Designing a nanobody against a Sporomusaceae STAS domain protein

The target is a STAS domain-containing protein from Sporomusaceae, and the sequence used may be just one domain of it. The site spans a helix, a neighbouring strand and a helical stretch near the C-terminus.

Target sequence: MSILVKSDFEQVHINIGGDVCQEHIEFLKNKMLDHLQYGYRRIVLNLNAVGSCHAHALAMLSYVQYRMLTCDGELIIEDEQGIMEELVQA

Starting nanobody (VHH): QVQLVESGGGLVQAGGSLRLSCAASGSISGILLMGWYRQAPGKERELVAAINSVLNIPYYADSVKGRFTISRDNAKNTVYLQMNSLKPEDTAVYYCAAFSLRTNETYWGQGTQVTVSS

The two are predicted to dock like this:
């Protein structure tokens, strides 16, 4: 799994590549929640370069989305391949 | 392209209970999170409870923990909010919401009024 983080004045872009395995899930969760704690209210998670993703990512993303919503923030998931939607249906 | 239809609102005395239902239809395959918001007159809309569409893991606002229970019937694509020990401050229009991974949009129901008299 590769990760590239870029932030600007009010938002964070997190670009993920390769395979997201079970052991990566806690790290990704904490990375996003740390940015929320720091004060960012918009996180753009780009999954377009991800080859495969562990199903536990869905529970993690739903928790992060819940946390963002409680702070009037937003999590935007860029997934042109539909990897996360396929996991929801599986 | 997601339609949400709410039901179950009404008038109840303090200490009473109500159960809200929200049926989802349309392009529902990408829904990650469903939940309930409420808006009282003169206040901003607030998130009350949400549930993960895959593992049925619930999340609650502190103001309703222990009194409200959210659940989902995945086969019916329906979310329920069981509201117990209702208080006058729970009075609001309750909106069902669904977040879609497919569109990155939140879809809203029409709202259902809940009124708790003292």
């Amino acid at each position: 799994m590769s990760i590239l983080v870029k932030s600007d004045f009010e938002q964070v872009h997190i670009n993920i590549g390769g395979d997201v395995c079970q052991e990566h899930i806690e790290f990704l969760k904490n990375k996003m929640l740390d940015h929320l704690q720091y004060g960012y209210r918009r996180i753009v998670l780009n999954l377009n370069a991800v080859g495969s993703c562990h199903a536990h990512a869905l529970a993690m993303l739903s928790y992060v989305q819940y946390r963002m919503l409680t702070c009037d923030g937003e999590l935007i998931i860029e997934d042109e391949q539909g990897i996360m939607e396929e996991l929801v249906q599986a | 392209q997601v339609q949400l239809v709410e039901s179950g609102g009404g008038l109840v005395q303090a200490g009473g209970s109500l159960r809200l239902s929200c049926a989802a239809s349309g392009s529902i395959s990408g829904i990650l999170l469903m939940g309930w918001y409420r808006q009282a007159p003169g206040k901003e809309r607030e998130l009350v409870a949400a549930i993960n569409s895959v593992l049925n893991i619930p999340y609650y606002a502190d103001s309703v923990k222990g009194r409200f229970t959210i659940s989902r019937d995945n086969a019916k694509n329906t979310v329920y909010l069981q509201m117990n020990s209702l208080k006058p401050e729970d009075t609001a229009v309750y909106y069902c919401a669904a977040f879609s991974l497919r569109t990155n949009e939140t879809y809203w129901g029409q709202g259902t009024q809940v009124t708790v008299s003292s």

All structures and binding outcomes here come from computation, and none has been measured in an experiment. Residues are numbered sequentially along each chain, without an antibody numbering scheme. Every substitution is in the binder, and each trial is built on and compared with the best design so far, initially the starting nanobody.

1. Problem: Binder S29 in CDR1 hydrogen-bonds to target E85 and Q89. In CDR2, N52 and Y59 bond to target S62, with Y59 also resting on target Y63 and Y66, while CDR3's R102 forms a salt bridge with target E85. What do S29D, N52L, Y59I and R102N do together? Solution: The variant is predicted to bind far worse and is dropped. It cannot be placed reliably on the target. Losing so many polar partners is a plausible cause, but no single substitution can be blamed.

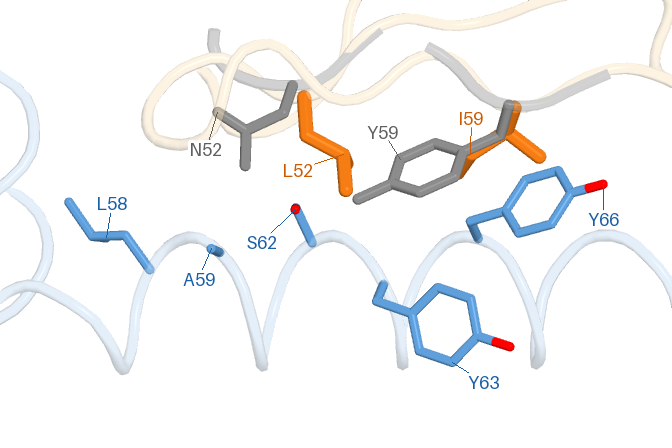
Y59I and N52L, with the variant overlaid on the earlier pose, near target S62, Y63 and Y66; old side chains are gray, new ones orange and target residues blue. Dashes in these pictures mark polar contacts in a single prediction; a bond that most other predictions lack is treated as absent in the text.

2. Problem: Binder F99 in CDR3 lies against target Q65. How does F99Q fare? Solution: It underperforms in silico and is not kept. Its pose is uncertain, but a polar amide may be a poor replacement for the ring's nonpolar surface.

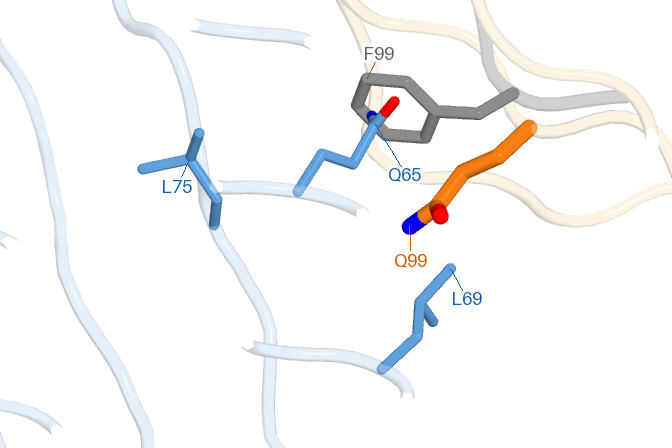
F99Q beside target Q65, L69 and L75.

3. Problem: Binder R102 pairs with target E85, while its CDR3 neighbour T103 has no lasting contact. What follows from R102L with T103G? Solution: The pair is predicted to boost binding greatly, giving a new best design so far. L102 packs against target I77, and their backbones hydrogen-bond, while G103 skims the strand at target E74 to I76. Binder A50 gains target Y66, and binder L55 and I57 reach target A59, although binder S29 loses its contacts. Leucine suits a nonpolar partner and glycine may let the loop settle against the strand, but their shares cannot be separated here.

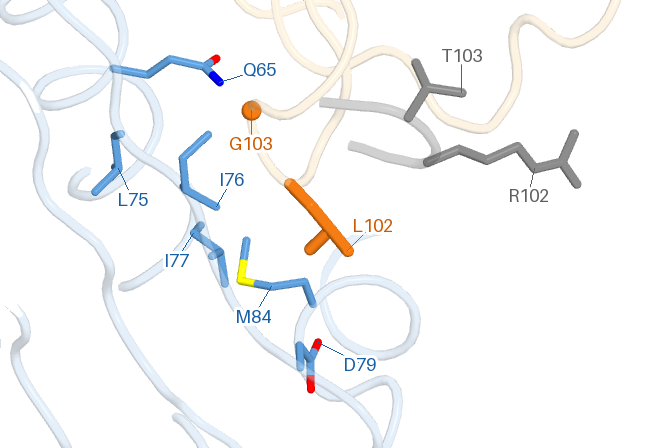
R102L and T103G, with the old binder overlaid on the new pose, near target L75, I76, I77 and M84.

4. Problem: Binder N52 bonds to target S62, and binder L101 in CDR3 sits against target M84, E85 and V88. What is the effect of N52L with L101Y? Solution: This design underperforms badly in silico and is discarded. No dependable pose emerges. Leucine cannot make the side-chain bond to S62, and tyrosine may be too bulky for its patch; either could be responsible.

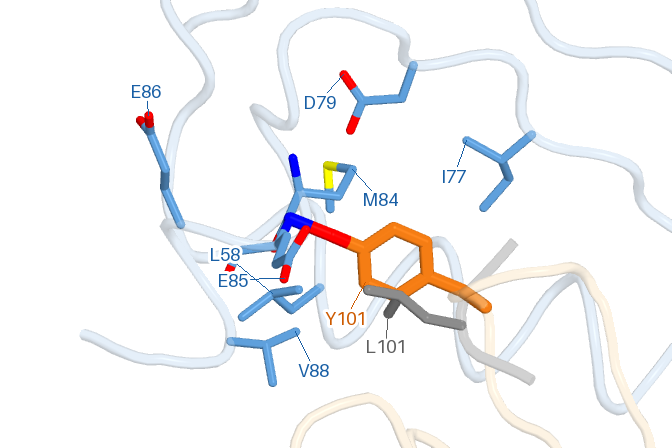
L101Y among target L58, I77, M84, E85 and V88.

5. Problem: Binder Y59 packs along target S62, Y63 and Y66, hydrogen-bonding to S62 and the backbone of Y63. What happens with Y59N? Solution: Binding is predicted to diminish sharply, so tyrosine stays. N59 retains only Y66, and nearby binder V54 and I57 lose target V88 and A59. In this version of CDR2, the shorter side chain seems to loosen the loop's hold.

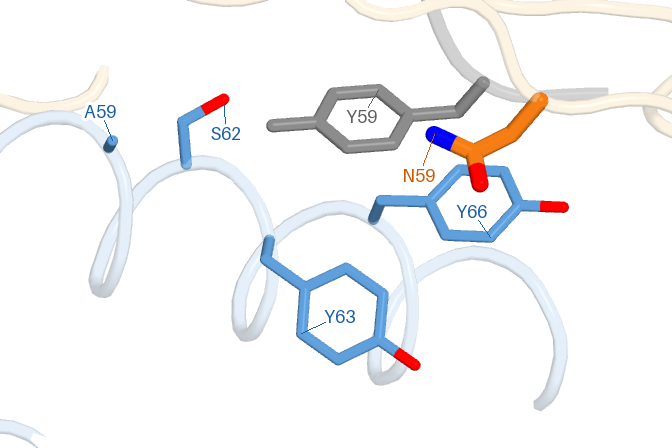
Y59N beside target S62, Y63 and Y66.

6. Problem: Binder F99 now rests on target L69, and the backbone of binder S100 bonds to target Q65. Do F99Y and S100D help or hurt? Solution: The variant is predicted to bind worse and is set aside. Y99 touches both Q65 and L69, but D100 has no stable contact, and the pose shifts, parting binder V54 from target V88. Added polarity at either position may unsettle CDR3.

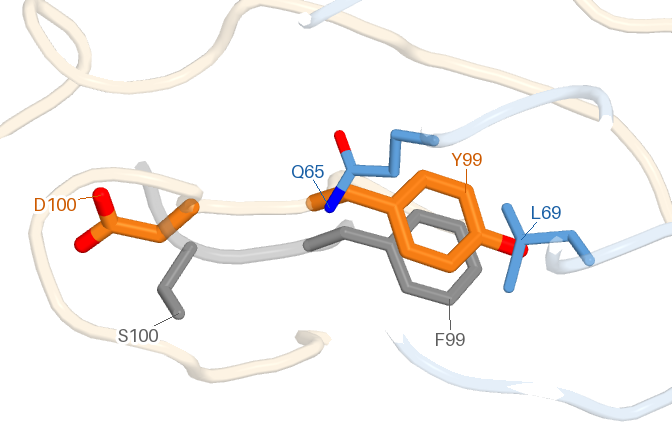
F99Y and S100D near target Q65 and L69.

7. Problem: Binder L101 covers target M84, E85 and V88. What does L101Q do? Solution: It is predicted to diminish binding severely, and leucine remains. The model finds no trustworthy pose. Glutamine is close to leucine in size, so the likely problem is placing a polar group against methionine and valine.

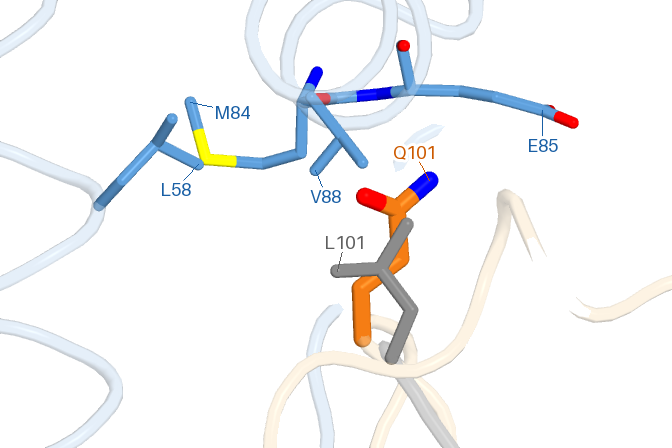
L101Q near target L58, M84, E85 and V88.

8. Problem: Binder G103 only brushes target Q65, E74, L75 and I76. How does G103V compare? Solution: The valine variant underperforms in silico and is not carried forward. V103 makes no persistent contact, and despite some gains by its neighbours, the bonds from binder S100 to target Q65 and from binder Y59 to the target Y63 backbone disappear. Like the original threonine, valine is branched next to the backbone and may hinder a loop shape that glycine allows.

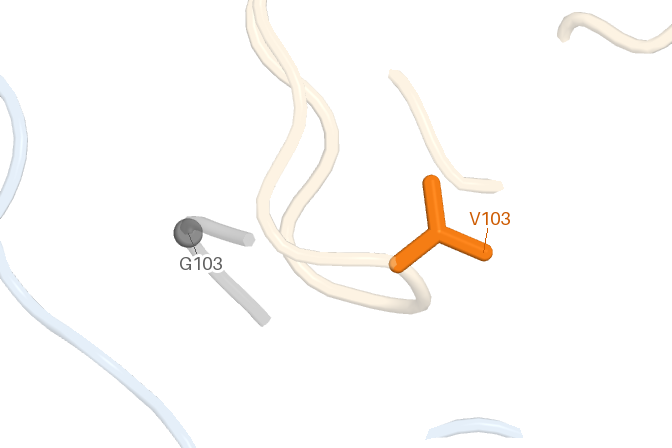
G103V, with the old binder overlaid on the new pose and no target residue close enough to draw.

9. Problem: Binder F99 leans on target L69. What comes of F99I? Solution: The substitution is predicted to boost binding and joins the best design so far. I99 packs against both target Q65 and L69, though binder S100 loses its backbone bond to Q65. A compact nonpolar side chain probably fits here better than a ring or an amide.

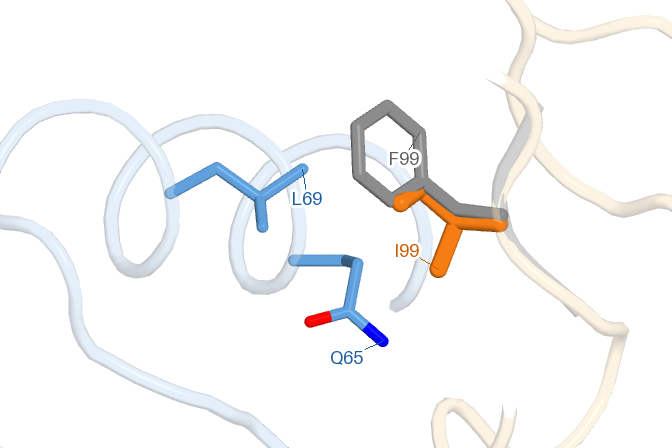
F99I beside target Q65 and L69.

10. Problem: Binder L32 in CDR1 touches target S62, and binder V54 in CDR2 packs against target L58 and V88. How do L32N and V54S fare together? Solution: The design is predicted to bind much worse and is dropped. N32 hydrogen-bonds to target S62 and Q65, but S54 has no steady partner. The pose moves, costing binder N52 its bond to S62 and framework L47 its contact with target Y66. The new hydrogen bonds apparently do not repay the disrupted fit.

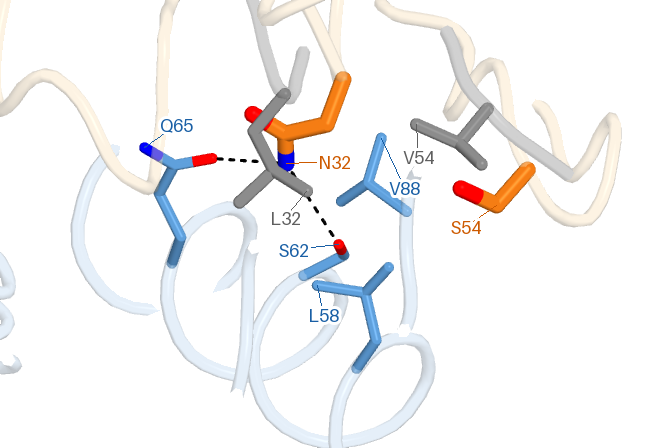
L32N and V54S near target L58, S62, Q65 and V88.

11. Problem: Binder N52 bonds to target S62, while binder I99 packs against target Q65 and L69. What results from N52E with I99N? Solution: Together they are predicted to diminish binding greatly, and neither is kept. E52 still touches S62 but no longer bonds to it, and N99 merely grazes its partners. The lost bond, the lost packing or both could explain the result.

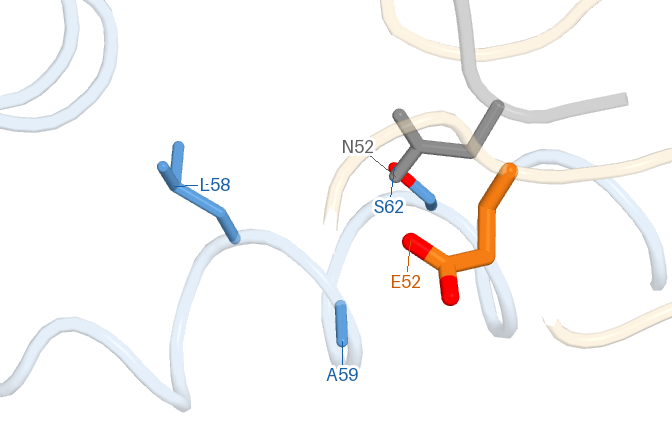
N52E beside target L58, A59 and S62.

12. Problem: In CDR2, binder S53 has no regular contact, V54 lies on target L58 and V88, and Y59 bonds to target S62 and Y63 while packing on Y63 and Y66. CDR3's N104 scarcely reaches target I76. What do S53V, V54S, Y59N and N104R do? Solution: The combination outperforms the best design so far in silico and replaces it. R104 packs against I76, N59 rests on Y63 and Y66, and binder L32 gains target Q65. V53 has no steady contact, and S54 only a faint one. Arginine's long chain may help, but no substitution can claim the credit. Y59N was costly alone in trial 5, so its effect seems to depend on its surroundings.

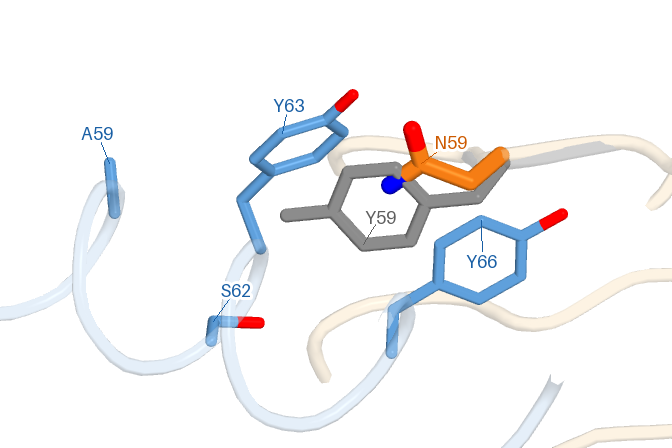
Y59N beside target A59, S62, Y63 and Y66.

13. Problem: Binder N59 rests on target Y63 and Y66, binder I99 on target Q65 and L69, and binder S100 has no consistent partner. Binder L102 bonds to the target I77 backbone and packs against I77 and M84. What about N59Y, I99S, S100R and L102R? Solution: This variant falls far behind in silico and is discarded. Y59 bonds to target S62, the R100 backbone bonds to Q65, and R102 forms a salt bridge with target E85. However, R102 leaves I77 for target D79, and S99 hardly meets its partners. The polar gains probably cannot replace the lost packing and strand bond.

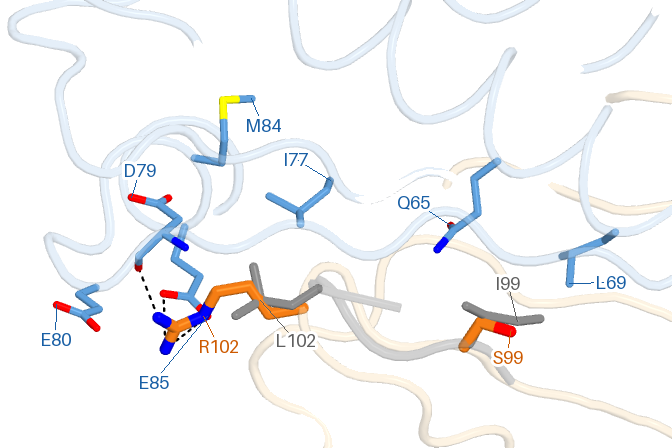
L102R and I99S near target Q65, L69, I77, D79, M84 and E85.

14. Problem: Binder L55 in CDR2 packs against target L58 and A59. What does L55P change? Solution: Proline is predicted to diminish binding, so leucine stays. P55 keeps only A59, and binder N52 loses its bond to target S62. The short, rigid ring may both cover less surface and distort the loop.

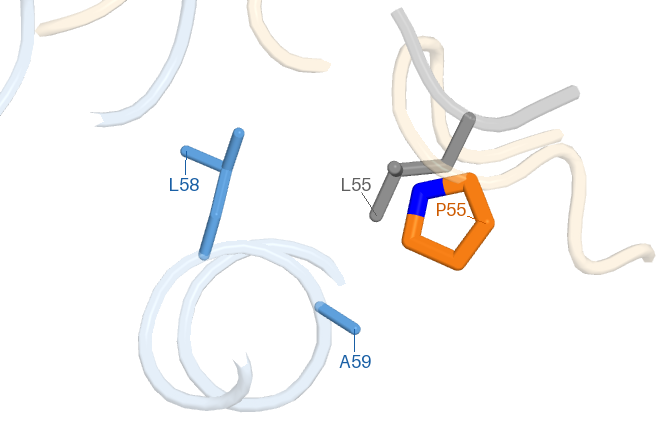
L55P beside target L58 and A59.

15. Problem: Binder S54 sits just within reach of target L58 and V88. How does S54N fare? Solution: Predicted binding is about the same, and serine is retained. N54 packs against V88, but this contact seems to add little.

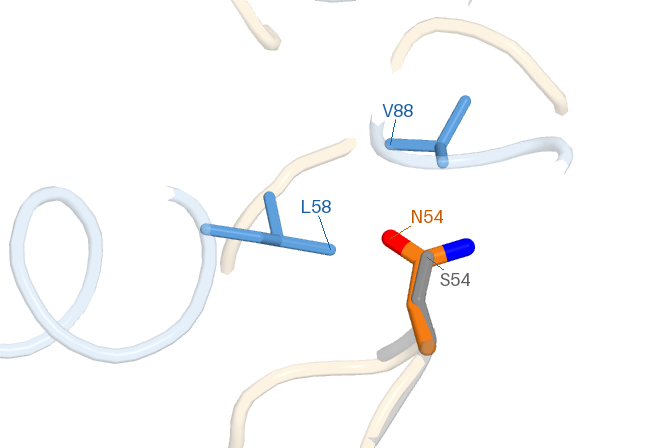
S54N near target L58 and V88.

16. Problem: Binder N59 lies against target Y63 and Y66. What does N59Y do alone? Solution: The two designs are roughly level in silico, and asparagine stays. Y59 regains the bond to target S62, while binder L33 loses target Y66, changes that may offset each other. This also points to the CDR3 substitutions as the likelier cause of the loss in trial 13.

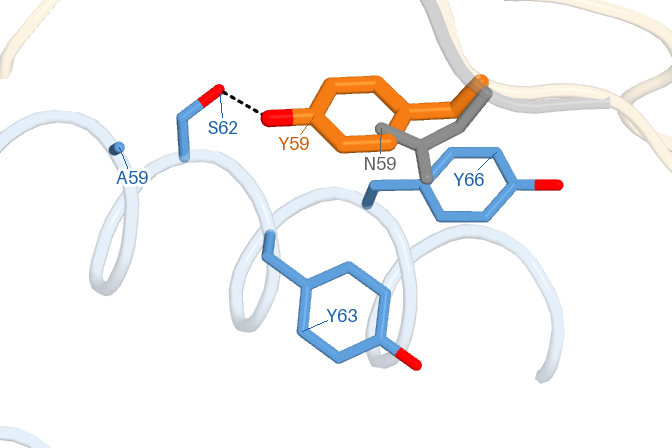
N59Y beside target A59, S62, Y63 and Y66.

The overall best is the design from trial 12, carrying S53V, V54S, Y59N, F99I, R102L, T103G and N104R. It is predicted to bind far better than the starting nanobody, and its interface is modelled with confidence.

Final sequence: QVQLVESGGGLVQAGGSLRLSCAASGSISGILLMGWYRQAPGKERELVAAINVSLNIPNYADSVKGRFTISRDNAKNTVYLQMNSLKPEDTAVYYCAAISLLGRETYWGQGTQVTVSS

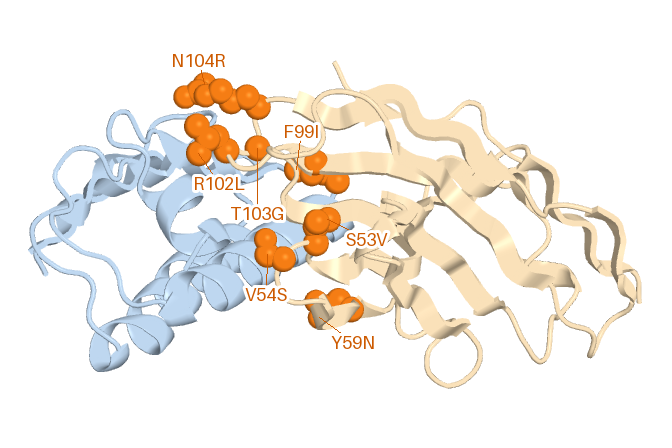
The final complex, with the target in pale blue, the binder in pale orange and side chains that differ from the start as orange spheres.

For this target, the predictions favor a largely nonpolar CDR3: isoleucine at binder 99 against target Q65 and L69, leucine at 101 against target M84 and V88, and leucine at 102, whose backbone bonds to target I77. Glycine is preferred at 103, and R104 rests on target I76, though it was never tested alone.

Along the main helix, they favor keeping binder L55 on target L58 and A59, and binder N52 bonded to target S62, although 52 was only changed alongside other positions. Binder L32, L33 and L47 add packing around target Q65 and Y66. In the final setting, binder 54 accepts serine or asparagine, and 59 accepts asparagine or tyrosine.

The predictions argue against polar side chains at binder 99 and 101, valine at 103 and proline at 55. They also discourage trading close packing and the backbone bond at target I77 for a salt bridge with target E85.